The target was a PqqD family protein from Bacillota.

Target sequence: MAIPFIMMSLDKPRKLRFGMGAMVEFEQLTGIKLMELNDEMSMDVCSKLLWIMLKQEDKELTLEKTCELIDEYAESITEVITAITKAIEAAFQKETNHPNVKPLKK

Starting nanobody, numbered sequentially along the chain: QVQLQESGGGLVQAGGSLRLSCAASGRSIIIFRMGWYRQAPGKERELVATIGYFGFAKYADSVRGRFTIARDNAKNTVYLQMNSLNPEDTAVYYCNARDIFPGDSGPNDYWGQGTQVTVSS

In silico complex, binder last:
Amino acid sequence: MAIPFIMMSLDKPRKLRFGMGAMVEFEQLTGIKLMELNDEMSMDVCSKLLWIMLKQEDKELTLEKTCELIDEYAESITEVITAITKAIEAAFQKETNHPNVKPLKK
Amino acid sequence: QVQLQESGGGLVQAGGSLRLSCAASGRSIIIFRMGWYRQAPGKERELVATIGYFGFAKYADSVRGRFTIARDNAKNTVYLQMNSLNPEDTAVYYCNARDIFPGDSGPNDYWGQGTQVTVSS
């Protein structure tokens, strides 16, 4: 099954992917568990999430270059957070074994 | 600035259920940690449940297993399903949105006006 992606316009249209491999890479590189980020998000974490999501399609991308792309091309930090959150939502959309995913019927 | 409007409160007998809704306007809730707090007469406001950016929920011990928080970013709305209510759940329930993004002037909290939940024995 193809890993879902979100499009984001930076220096060019870029794909954000956050599949299992990217999630593991994030936790290995940062030592931070994704579930522990649910209540807080720093600029450090935000930049690292975006970097790891982008590097799935651009293996040579560095964290430093990612920060430069944000500075130069992102219209706002809200745009960055929105893109990250949408990519994470896509990755978790069909999870079936946790208590936090399904709203009750209206 | 985000505006929050709670609804769904009311009077219910013990053992009953209610579903609270918090409709947000002005800004998308996708960038906020959302939560429900409550304040009973003569008590301090207390946390009931939160649901973060990534959809993971946390609950106060007193409501765990009975209440469920959910967010629907597409509808810009947060819900609190309250089951097995007891008189100790009587309070004004407040919706909260928190932008806990460091680097600005600190996190901003936004609050609704509250909705009364009264559980009779």

All structures and binding changes described here were computed by a structure prediction model, not measured.

### Step 1: position 30

The first swap was Ile30→His, at a binder CDR1 residue that lay against target Thr85 and Lys86. The variant ranked worse than the starting design, which remained the reference. It could not be placed reliably; histidine may have been too polar for this helical surface.

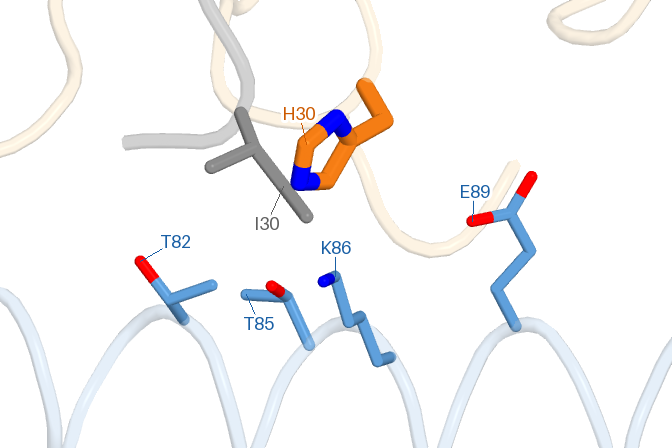
Ile30→His, with the old side chain gray, the new one orange, and target Thr82, Thr85, Lys86 and Glu89 blue. The close-ups each come from a single predicted structure, whose polar contacts are dashed; the text follows the consensus of the predictions, so the two can differ.

### Step 2: position 33

Arg33→Tyr replaced the CDR1 arginine touching target Asp39. The modelled interaction got weaker. The new contacts were uncertain, but losing a positive charge beside a carboxylate was a plausible cause.

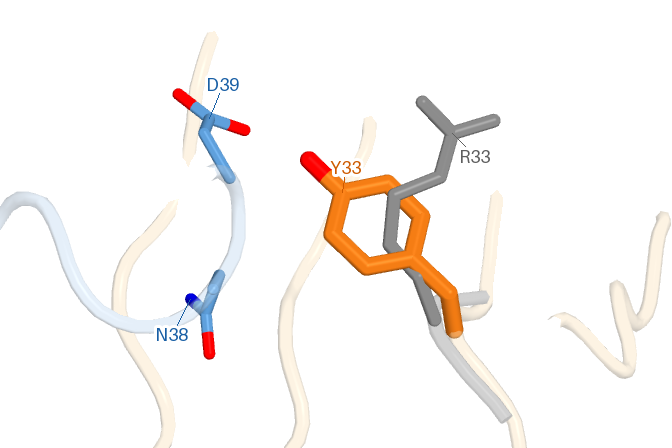
Arg33→Tyr beside target Asn38 and Asp39.

### Step 3: positions 33 and 56

Arg33→Asn, beside target Asp39, accompanied Phe56→Ser in CDR2, where phenylalanine contacted target Met35, Asn38, Phe92 and Asn100. The predicted loss was large. No dependable pose emerged, and the missing charge, the missing ring or both could have been responsible.

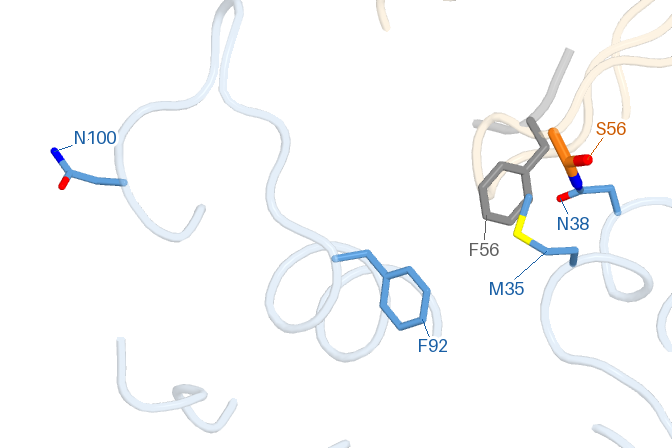
Phe56→Ser with target Met35, Asn38, Phe92 and Asn100.

### Step 4: positions 31 and 102

Ile31→Thr was paired with Pro102→Tyr in CDR3. The isoleucine rested on target Thr78 and Ile81, while the proline grazed Met41 and Met43. The pair was predicted to be deleterious. Without a reliable structure, neither swap could be singled out.

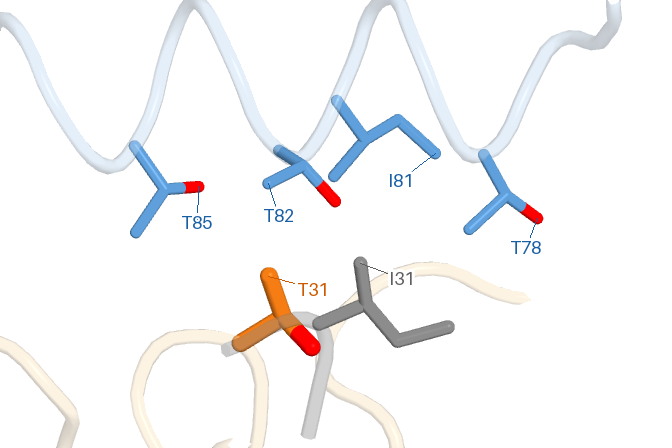
Ile31→Thr with target Thr78, Ile81, Thr82 and Thr85.

### Step 5: positions 52 and 101

Gly52→Leu added bulk near target Asn38, and Phe101→Gly removed a ring contacting target Met41, Met43, Ile77 and Ile81. This variant ranked worse. Its placement was uncertain; lost hydrophobic packing or crowding in CDR2 may have contributed.

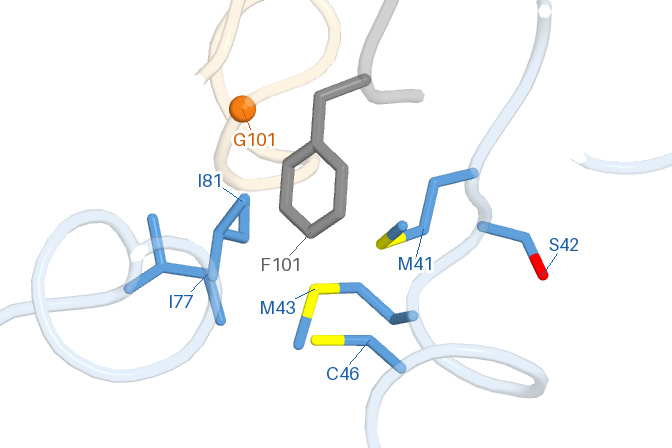
Phe101→Gly laid onto the earlier pose, with target Met41, Met43, Ile77 and Ile81.

### Step 6: position 52

Gly52→Asp alone changed the glycine that brushed target Asn38. The modelled interaction became much weaker. No trustworthy pose resulted, but repulsion between the added carboxylate and nearby target Asp39 was a possible reason.

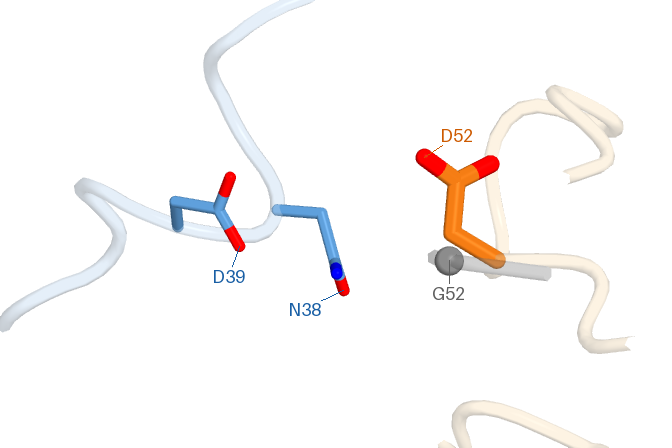
Gly52→Asp near target Asn38 and Asp39.

### Step 7: position 56

Phe56→His exchanged the ring lying against target Met35, Asn38, Phe92 and Asn100. A large predicted loss followed. Although the new contacts were unresolved, this suggested that the methionine and phenylalanine there favored a hydrophobic partner over a smaller, polar ring.

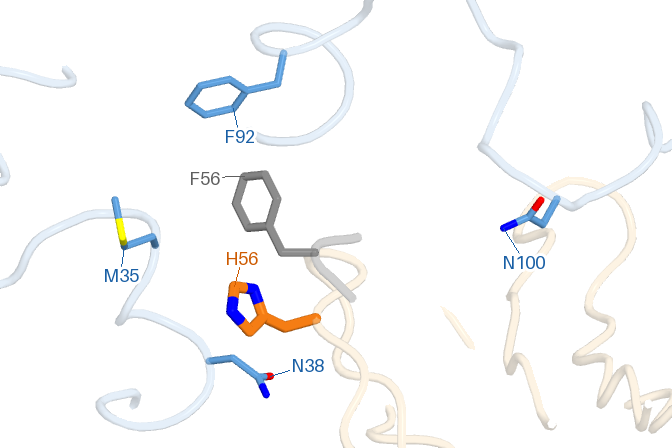
Phe56→His with target Met35, Asn38, Phe92 and Asn100.

### Step 8: positions 53 and 107

Tyr53→Ile came with Pro107→Arg. The tyrosine touched target Met41 and shared a backbone hydrogen bond with Asn38; the proline had no consistent contact. The pair was predicted to be beneficial and entered the reference.

Ile53 kept that bond and packed against Asn38, while Arg107 just reached target Glu40. In the shifted pose, binder Ile100 gained a backbone hydrogen bond with Met41, Pro102 met Glu40, and Phe54 left Met41. Better backbone pairing or charge complementarity may have helped, but the swaps were not separated.

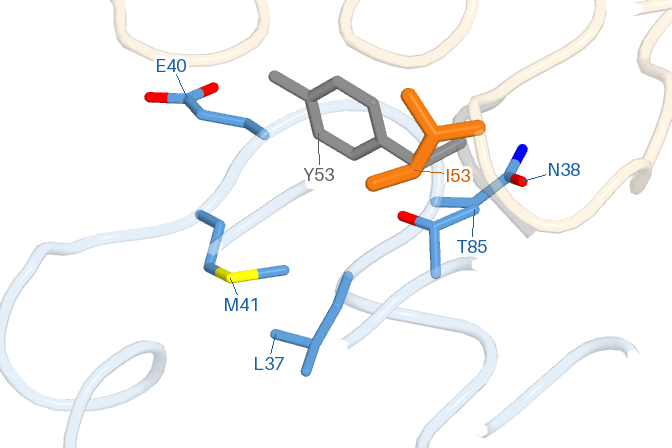
Tyr53→Ile with target Leu37, Asn38, Glu40, Met41 and Thr85.

### Step 9: positions 33 and 101

Arg33→Tyr and Phe101→Ile altered, respectively, the partner of target Asp39 and the ring beside target Met41 and Ile81. The variant ranked worse than the new reference. Its pose was unreliable. Tyr33 had already been unfavorable alone, so the effect of Ile101 remained unclear.

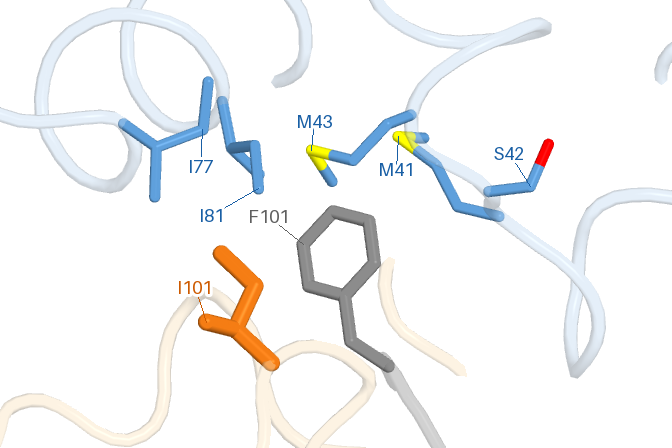
Phe101→Ile with target Met41, Met43, Ile77 and Ile81.

### Step 10: position 100

Ile100→Tyr enlarged a CDR3 residue that touched target Asp39 and bonded to the Met41 backbone. The swap was predicted to be neutral and was not retained. Tyr100 kept that bond, added one to the target Leu37 backbone and lay along Leu37 through Met41. The binder shifted, however, losing contacts that included the backbone pairing of its Ile53 with Asn38, which may have offset the additions.

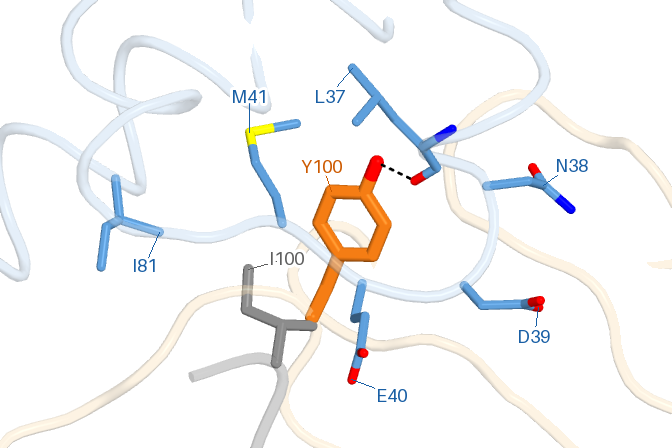
Ile100→Tyr with target Leu37 through Met41 and Ile81.

### Step 11: position 52

Gly52→Asn introduced an amide where glycine skimmed target Asn38 and Asp39. The modelled interaction was about unchanged, and the reference stood. Asn52 hydrogen-bonded to the backbone of target Leu34 and Leu37, while a shift moved binder Arg33 from Asp39 to Asn38. A neutral side chain apparently fitted, but traded old contacts for new.

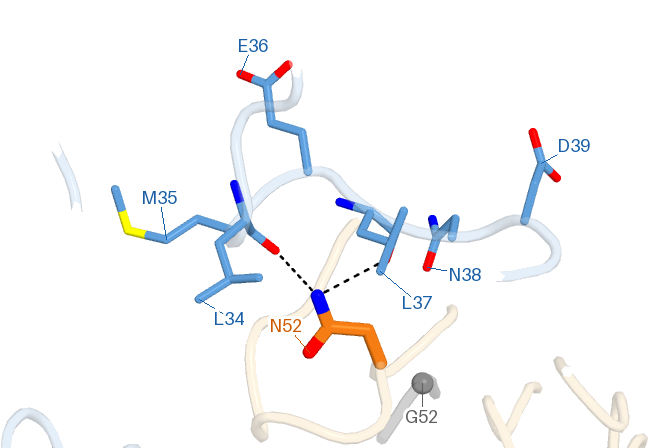
Gly52→Asn with target Leu34 through Asp39.

### Step 12: positions 33 and 52

Arg33→Gln was combined with Gly52→Asn, both near target Asp39, which the arginine contacted. The result was a predicted loss. The pose was uncertain, but because Asn52 alone had been neutral, the comparison pointed to removal of the arginine, perhaps through its charge.

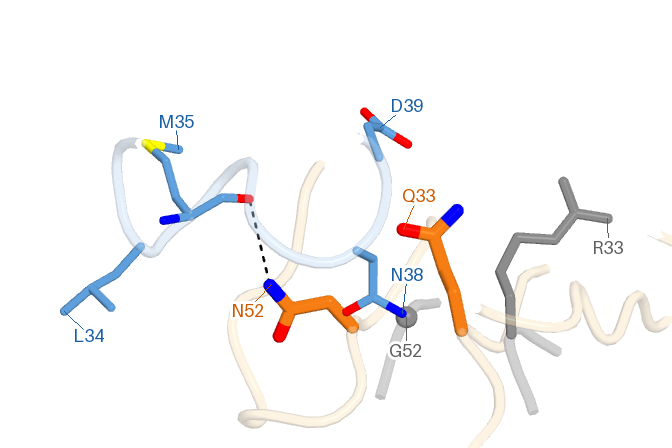
Gly52→Asn and Arg33→Gln with target Leu34, Met35, Asn38 and Asp39.

### Step 13: positions 31 and 100

Ile31→Asp and Ile100→Ala replaced two isoleucines, the first against target Thr78 and Ile81, the second against Asp39. The modelled interaction got stronger, and both swaps were carried forward.

Asp31 only grazed Ile81, and Ala100 retained just the backbone bond with target Met41. The binder resettled, with its Ile53 giving up backbone pairing with target Asn38 and packing on Met41, and its Thr50 bonding to Asn38. Reduced bulk may have allowed better seating, though neither swap was tested alone.

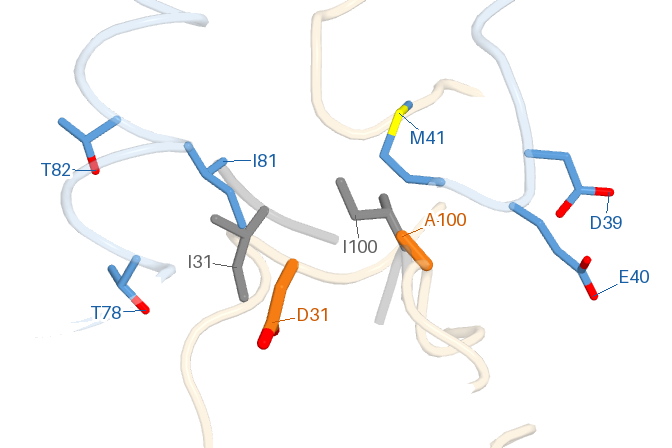
Ile100→Ala and Ile31→Asp with target Asp39, Met41, Thr78 and Ile81.

### Step 14: positions 54 and 100

Phe54→His changed a ring nestled among target Met41, Leu49, Ile81, Ile84, Thr85 and Ile88, while Ala100→Ile restored bulk beside the Met41 backbone. The variant ranked far worse. It had no reliable pose; a polar ring in a hydrophobic pocket was a plausible cause, although Ile100 could have contributed.

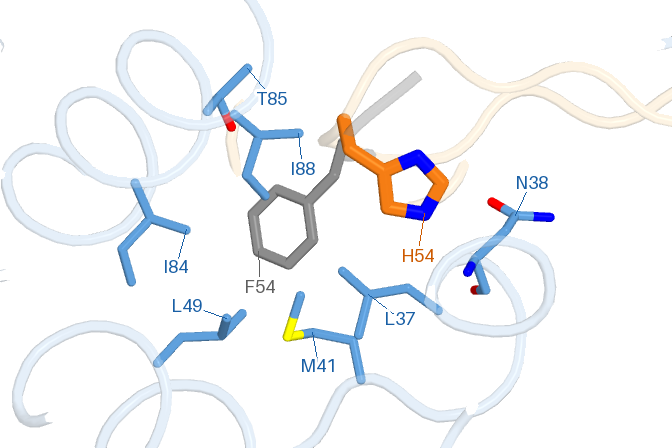
Phe54→His with target Met41, Leu49, Ile84, Thr85 and Ile88.

### Step 15: positions 101 and 102

Phe101→Gln and Pro102→Gly altered CDR3 neighbors. The phenylalanine contacted target Met41, Ser42, Met43, Cys46 and Ile81, and the proline touched Glu40. Together the swaps were predicted to be strongly deleterious. New contacts could not be assigned, but lost nonpolar packing and a looser loop were both possible explanations.

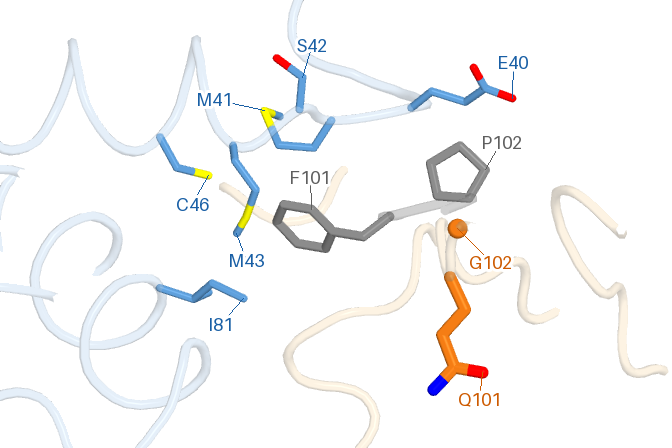
Phe101→Gln and Pro102→Gly laid onto the earlier pose, with target Glu40 through Met43, Cys46 and Ile81.

### Step 16: positions 54 and 58

Phe54→Leu, in the pocket around target Leu49 and Ile84, was joined by Lys58→Pro, where lysine touched target Asn38. The modelled interaction weakened. In a shifted pose, Leu54 lay against target Leu34, Leu37, Asn38, Ile88 and Phe92, and Pro58 made no lasting contact. Leucine may have filled the pocket poorly, or proline may have strained the binder's backbone.

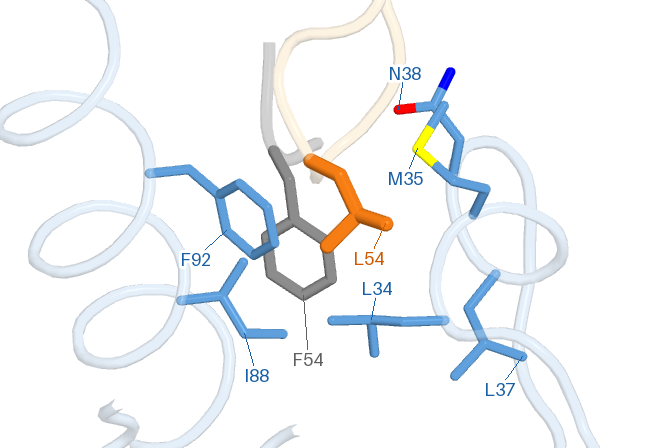
Phe54→Leu, the old binder laid onto the new pose, with target Leu34, Leu37, Asn38, Ile88 and Phe92.

### Step 17: positions 33 and 54

Arg33→Leu replaced a residue now salt-bridged to target Asp39, and Phe54→Trp enlarged the ring beside target Ile84 and Ile88. This brought a large predicted loss. The binder could not be positioned with confidence; the lost charge, an overfilled pocket or both may have mattered.

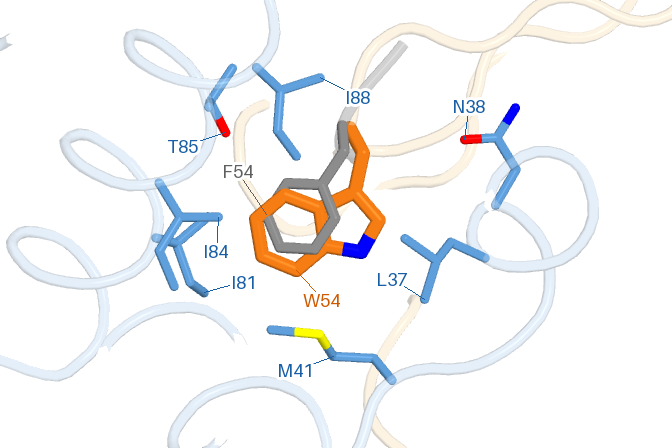
Phe54→Trp with target Met41, Ile81, Ile84, Thr85 and Ile88.

### Step 18: position 99

Asp99→Glu lengthened a CDR3 side chain that had no stable contact with the target. The predicted gain was large, and the variant became the reference. Glu99 likewise made no stable contact, and binder Thr50 and Phe56 lost hydrogen bonds to target Asn38. The contacts did not explain the gain.

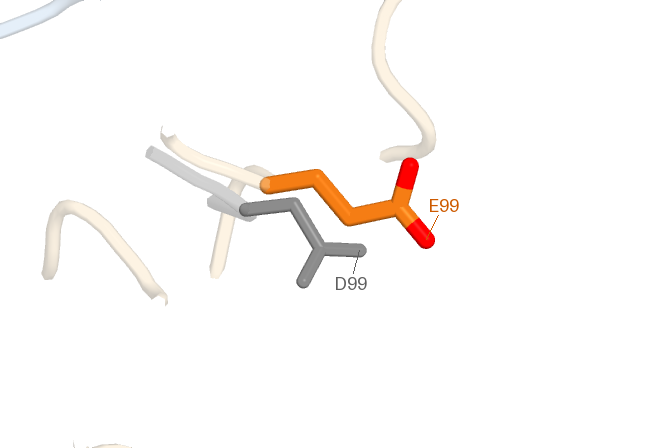
Asp99→Glu, with no target residue close enough to be drawn.

### Final design and target preferences

The step 18 variant was the best overall, ranking far better than the start with a confidently predicted interface. It carried Ile31→Asp, Tyr53→Ile, Asp99→Glu, Ile100→Ala and Pro107→Arg.

Final sequence: QVQLQESGGGLVQAGGSLRLSCAASGRSIIDFRMGWYRQAPGKERELVATIGIFGFAKYADSVRGRFTIARDNAKNTVYLQMNSLNPEDTAVYYCNAREAFPGDSGRNDYWGQGTQVTVSS

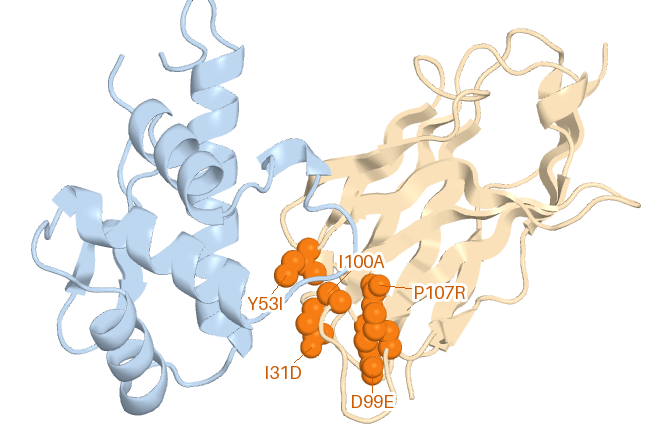
The final complex, with the target pale blue, the binder pale orange and side chains differing from the start as orange spheres.

The predictions favored three hydrophobic rings on the binder: Phe54 in the pocket lined by target Met41, Cys46, Leu49, Ile81, Ile84 and Ile88; Phe56 against Leu34, Met35, Leu37, Ile88 and Phe92; and Phe101 against Met41, Met43, Cys46 and Ile81. Binder Ile30 and Ile53 extended this nonpolar surface.

The target's acidic loop was best matched by positive charge, with binder Arg33 salt-bridged to Asp39 and Arg107 to both Asp39 and Glu40. Alanine sufficed at binder position 100, which bonded through its backbone, and glutamate was preferred at 99 for unexplained reasons.

The predictions argued against replacing Arg33, placing an acid at binder position 52, or putting histidine at 30 or 56. Every variant altering Phe54 or Phe101 also ranked worse, though always with a second swap present.